# Fitting an antibody to an ArsR-type helix-turn-helix protein

A glutamate jutted from one of the target's helices, hydrogen-bonded to a loop of the antibody's light chain. The target was an HTH arsR-type domain-containing protein, and the binder was an antibody Fv.

Target sequence: MENDERLDAVFFALSDKRRRLLLAELAAGPRSVSELATITGMKLSATSKHIALLEAGSLLFKTRHKREVYCHLNFDVWQEVTSYIAMHAKFWSGRIDELEAHLKDTGAR

Starting design: VH: QVQLVQSGGEVKKPGASVKVSCKASGYTFTTYNLSWVRQAPGQGLEWMGWIHPARGITNYEQKFQGRVTMTTDTSTGTAYMELRSLTSDDTAVYYCARISYIEDSTGYFEYMDVWGQGTTVTVSS VL: DIQLTQSPDSLAVSLGERATINCKSSQSLRGFLSDRNELAWYQQKPGQPPKLLIYWASTRFSGVPDRFSGSGSGTDFTLTISSLQAEDVAVYYCQQNRNGTFTFGGGTKVDIK

That glutamate was Glu80, and it formed an acidic patch with the target's Asp76. Antibody residues are marked HC (heavy chain) or LC (light chain) and numbered sequentially along each chain; unmarked residues belong to the target. All structures and binding changes were computed, and none was measured in the lab. Each variant was built on the working design, the best one so far, which changed only when a variant beat it.

## 1. HC Y108F and LC G31L

HC Tyr108 rested against Phe75, Asp76, Gln79 and Arg109, while LC Gly31 grazed Arg6 and Glu80. With both mutated, the antibody was predicted to bind worse. No reliable pose emerged, and either the lost hydroxyl or the added leucine could have been responsible.

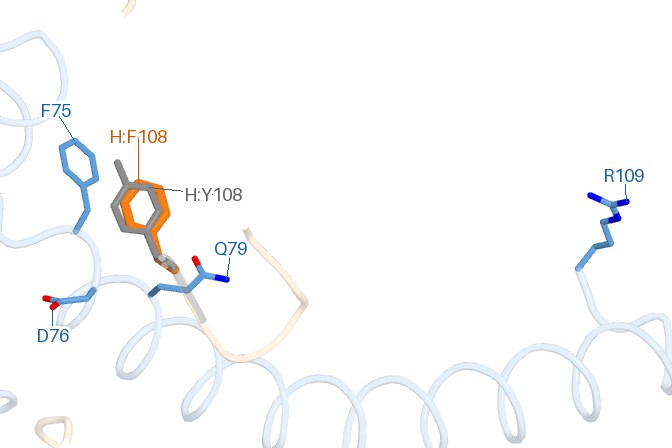
HC Y108F, with the old side chain in gray, the new one in orange, and target Phe75, Asp76, Gln79 and Arg109 in blue. The close-ups each come from a single predicted structure, whose polar contacts are dashed; a bond that most other predictions lack is treated as absent in the text.

## 2. HC E103P

HC Glu103, in CDR-H3, lay against Gln79. In the E103P variant, the modelled interaction was greatly weakened, and the antibody's position became uncertain. Proline restricts the backbone and lacks an amide hydrogen, so it may have distorted the loop.

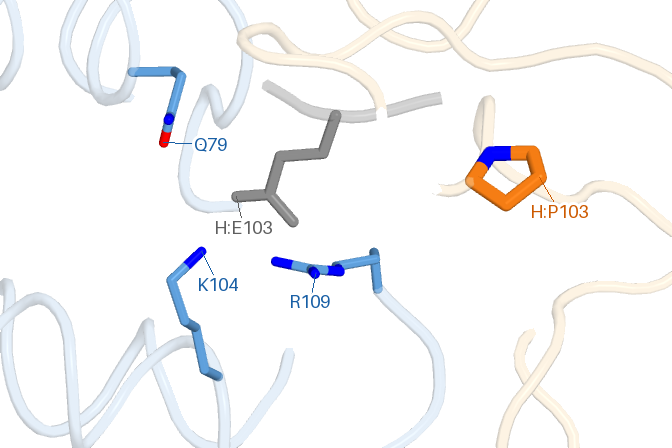
HC E103P, laid onto the earlier design's pose, with target Gln79, Lys104 and Arg109.

## 3. HC I57L

This mutation changed HC Ile57, a CDR-H2 residue nestled against Pro30, His65 and Tyr70. Predicted binding was impaired, and the model offered no trustworthy contacts. Leucine is the same size as isoleucine but branches farther from the backbone, which suggests that shape mattered here.

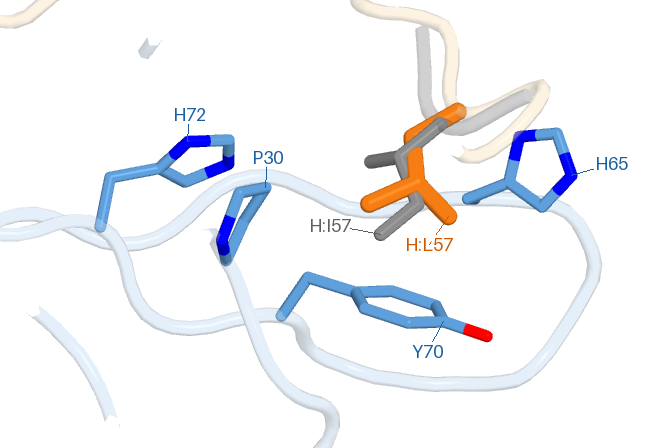
HC I57L with target Pro30, His65, Tyr70 and His72.

## 4. HC Y32G

HC Tyr32, in CDR-H1, only brushed Ala108. With glycine there, the complex was expected to form about as readily, and the mutation was not kept. The glycine made no consistent target contact, and LC Phe32 lost touch with Val81. The tyrosine ring apparently contributed little to the interface.

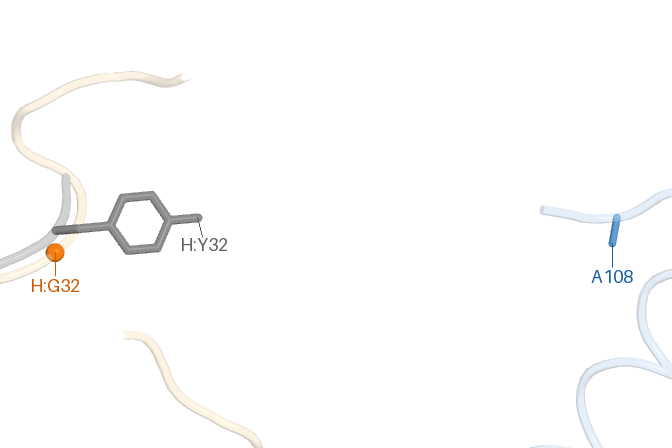
HC Y32G with target Ala108.

## 5. LC E38Y

LC Glu38, in CDR-L1, held its negative charge close to Asp76 and Glu80. Swapping in tyrosine gave a stronger predicted binder, which became the working design.

The tyrosine leaned on Asp76 and hydrogen-bonded to Glu80, probably replacing repulsion with favorable contact. Its neighbors adjusted too: LC Phe32 traded Val81 for Gly57, LC Leu33 reached Arg6, and LC Ser34 packed against Glu80 but lost its backbone hydrogen bond there.

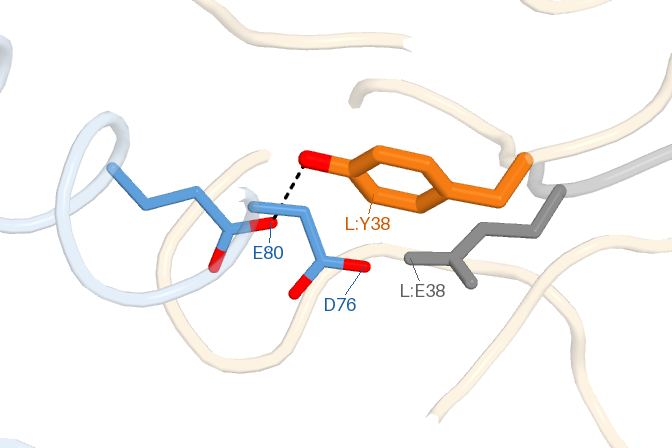
LC E38Y with target Asp76 and Glu80.

## 6. HC E110R

HC Glu110, in CDR-H3, had no lasting contact with the target. The arginine variant fell far short of the working design in predicted binding and could not be placed with confidence. Direct contacts did not explain this, though reversing the charge may have unsettled the loop.

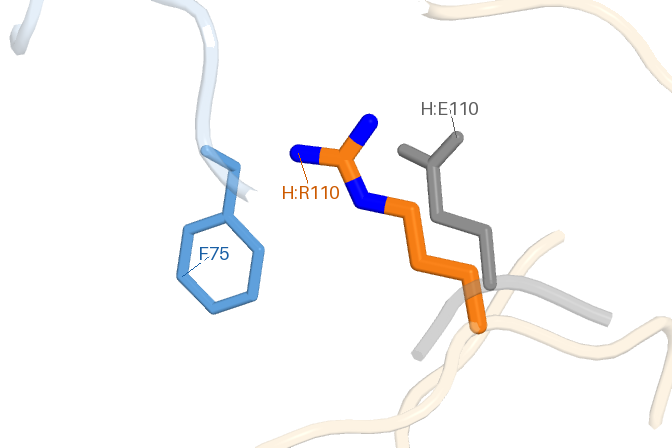
HC E110R with target Phe75.

## 7. HC R55W

HC Arg55, in CDR-H2, lay over Gly29 and Pro30 and hydrogen-bonded to the Pro30 backbone, close to the like charge of Arg31. With tryptophan, the antibody ended up far worse in predicted binding, with no dependable pose. Losing a flexible hydrogen-bond donor for a bulky ring may have outweighed any relief from repulsion.

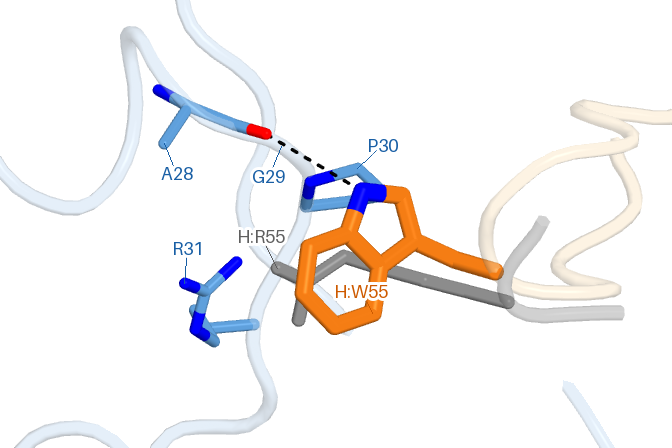
HC R55W with target Ala28, Gly29, Pro30 and Arg31.

## 8. HC E103T and LC Y38D

HC Glu103 now only skimmed Gln79, while LC Tyr38 engaged Asp76 and Glu80. In this double variant, the computed interaction was weakened.

HC Thr103 still skimmed Gln79, but LC Asp38 lost the tyrosine's contacts and put a negative charge back beside Asp76. Renewed repulsion was a plausible cause, although the mutations were not tested separately.

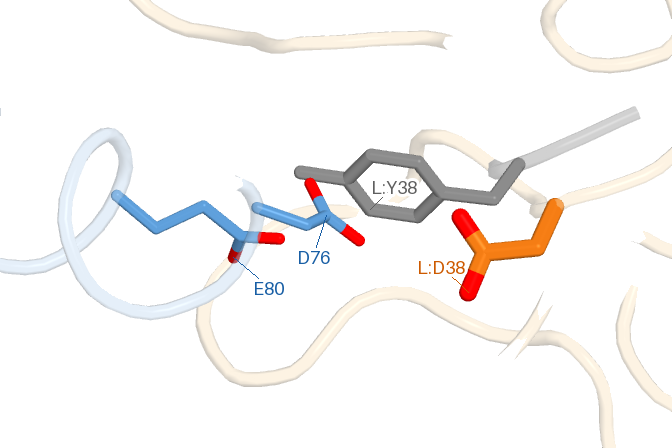
LC Y38D with target Asp76 and Glu80.

## 9. HC R55Y

Tyrosine replaced HC Arg55, which was still touching Gly29 and bonded to the Pro30 backbone. What followed was a large drop in predicted binding, with no clear docking position. As with tryptophan, a rigid ring probably could not reproduce arginine's reach toward that backbone.

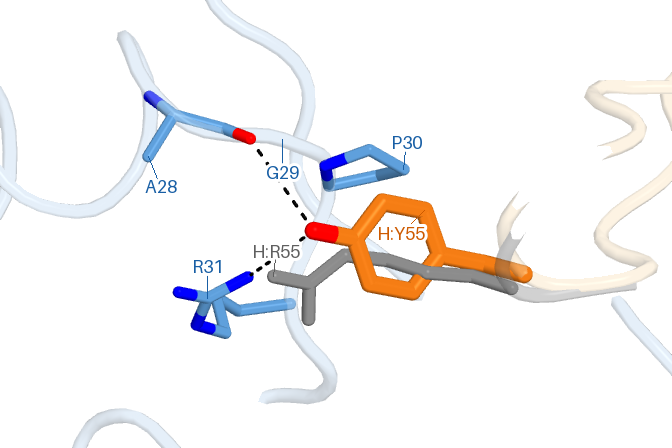
HC R55Y with target Ala28, Gly29, Pro30 and Arg31.

## 10. LC G31S

LC Gly31, in CDR-L1, made only glancing contact with Arg6 and Glu80. With serine there, the complex was expected to form far less readily, and its geometry was unresolved. The loop may need glycine's small size or backbone freedom, which would also fit the earlier variant containing LC G31L.

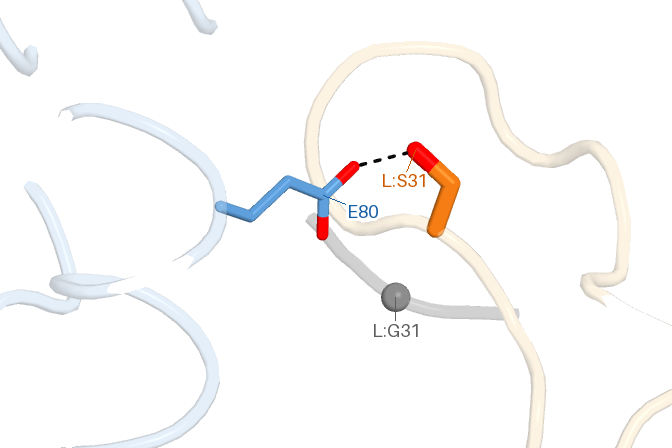
LC G31S with target Glu80.

## 11. HC I57L and LC S34I

HC Ile57 sat against Pro30 and Tyr70, and LC Ser34 touched and hydrogen-bonded to Glu80. Swapping in leucine and isoleucine, respectively, gave a much weaker predicted binder with no credible pose. HC I57L had already hurt alone, and removing the serine hydroxyl beside Glu80 may have added to the damage.

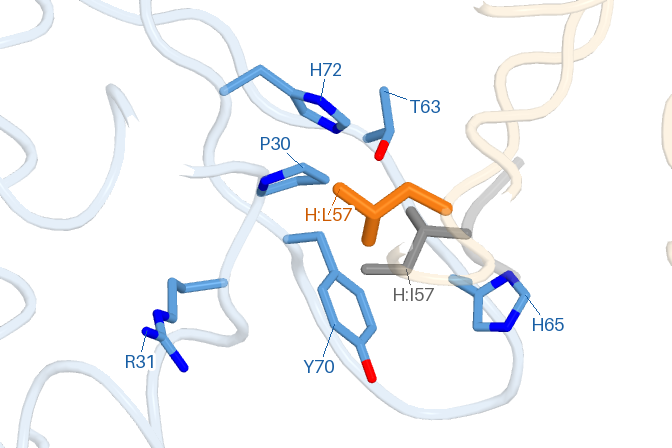
HC I57L, laid onto the earlier design's pose, with target Pro30, Arg31, Thr63, His65, Tyr70 and His72.

## 12. LC N99L

LC Asn99, in CDR-L3, hydrogen-bonded to Asn74. The leucine variant underperformed the working design in predicted binding.

Leucine only grazed Phe61 and Asn74, and contacts elsewhere disappeared, including HC Trp50 with Phe61 and HC Gly56 with His65. Its side chain cannot hydrogen-bond, so losing the link to Asn74 may have loosened the wider fit.

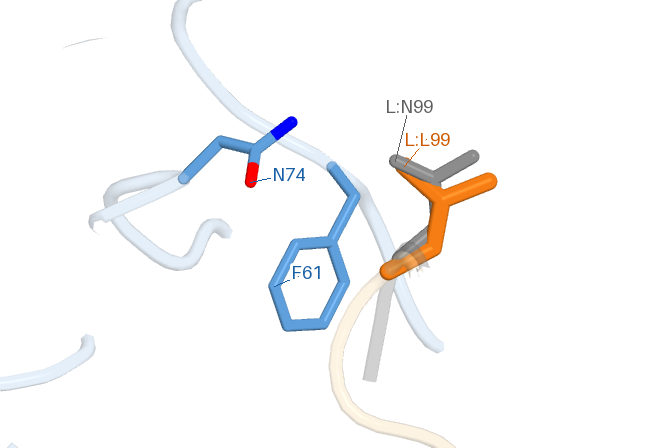
LC N99L with target Phe61 and Asn74.

## 13. LC L33I and LC N97F

LC Leu33 pressed against Arg6, Leu7, Glu80 and Val81, with a backbone hydrogen bond to Glu80, while LC Asn97 scarcely reached Asp76. With both mutations, the antibody was predicted to bind better, and the pair was carried forward.

LC Ile33 kept the same partners, and LC Phe97 made no stable target contact. Elsewhere, LC Ser34 regained its backbone bond to Glu80, and LC Asn99 settled against Phe61. A subtle repositioning of the loops was plausible, but neither mutation could be credited alone.

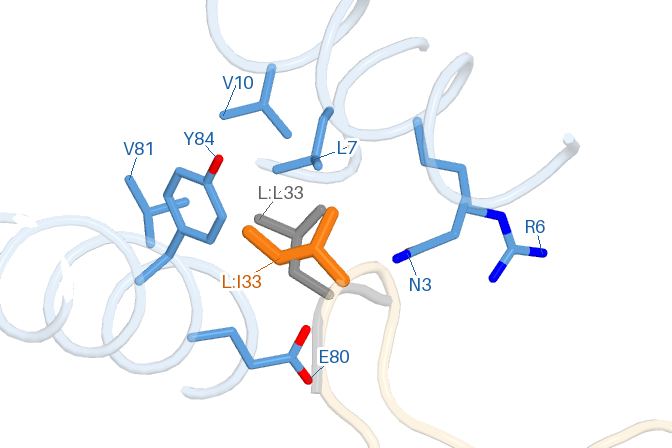
LC L33I with target Asn3, Arg6, Leu7, Val10, Glu80, Val81 and Tyr84.

## 14. LC I33L and LC G100L

LC Ile33 contacted Arg6, Leu7, Glu80 and Val81, and LC Gly100, in CDR-L3, lightly touched Phe61. With leucine at both positions, the modelled interaction was sharply weakened and the pose became unreliable.

Earlier designs had accommodated LC Leu33, so suspicion fell on replacing the glycine, which may have crowded or strained its loop. That mutation was never isolated, however.

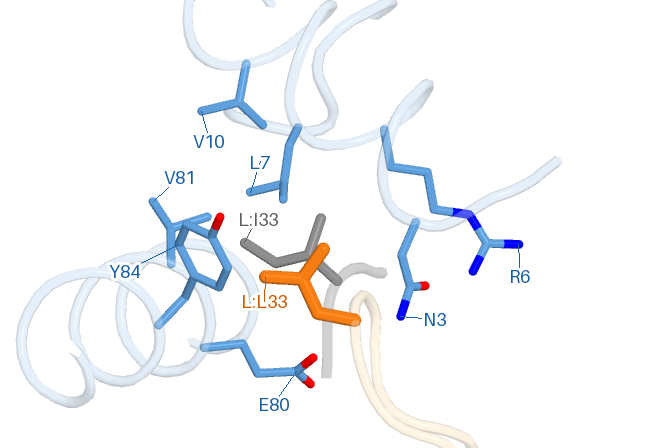
LC I33L with target Asn3, Arg6, Leu7, Val10, Glu80, Val81 and Tyr84.

## 15. HC H52Y

Tyrosine replaced HC His52, a CDR-H2 residue resting on Pro30. Predicted binding was enhanced, and the mutation was kept. HC Tyr52 also rested on Pro30, so no new partner explained the gain. Proline often stacks well on aromatic faces, and the larger ring may have covered it better.

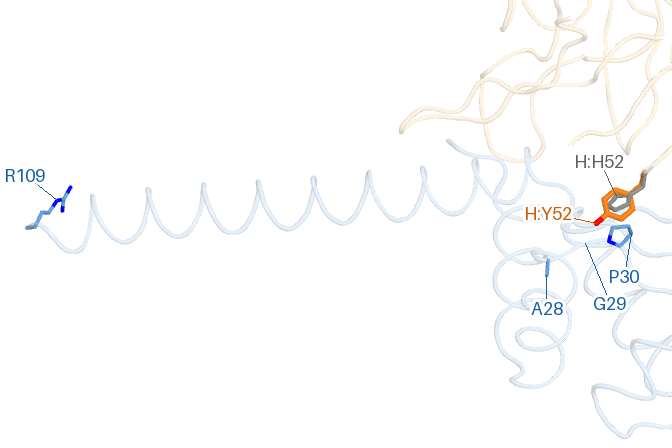
HC H52Y with target Ala28, Gly29, Pro30 and Arg109.

## The final design

The best design combined HC H52Y with LC L33I, E38Y and N97F. Its predicted binding was far better than the starting design's, though confidence in the modelled interface was moderate. In this model, LC Phe97 reached Asp76 and HC Arg55 formed a salt bridge with Glu35.

Final sequence: VH: QVQLVQSGGEVKKPGASVKVSCKASGYTFTTYNLSWVRQAPGQGLEWMGWIYPARGITNYEQKFQGRVTMTTDTSTGTAYMELRSLTSDDTAVYYCARISYIEDSTGYFEYMDVWGQGTTVTVSS VL: DIQLTQSPDSLAVSLGERATINCKSSQSLRGFISDRNYLAWYQQKPGQPPKLLIYWASTRFSGVPDRFSGSGSGTDFTLTISSLQAEDVAVYYCQQFRNGTFTFGGGTKVDIK

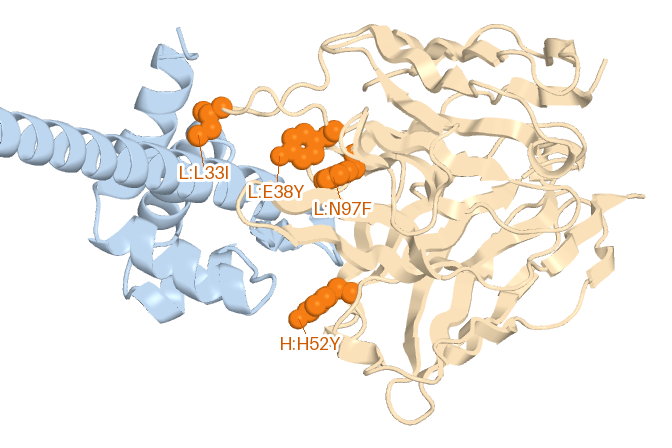
The final complex, with the target in pale blue, the antibody in pale orange, and side chains that differ from the start as orange spheres.

## What this target wants from a binder

At the Asp76 and Glu80 patch, the predictions favored neutral hydrogen-bonding partners: tyrosine at LC 38, alongside the retained LC Ser34. Nearby, hydrophobic LC Phe32 and LC Ile33 covered the helical surface around Arg6, Leu7 and Val10, while Asn74 was better served by polar LC Asn99 than by leucine.

Around Pro30, they favored tyrosine at HC 52, arginine at HC 55 and beta-branched isoleucine at HC 57. HC Trp50 against His72, HC Thr58 against His65 and HC Tyr108 against Phe75 also carried the modelled interface, though none was mutated alone.

The predictions argued against acids at LC 38, aromatic rings at HC 55, proline at HC 103 and arginine at HC 110. They also favored keeping LC Gly31 and, less certainly, LC Gly100, since residues that hardly touch the target may still shape the loops that do.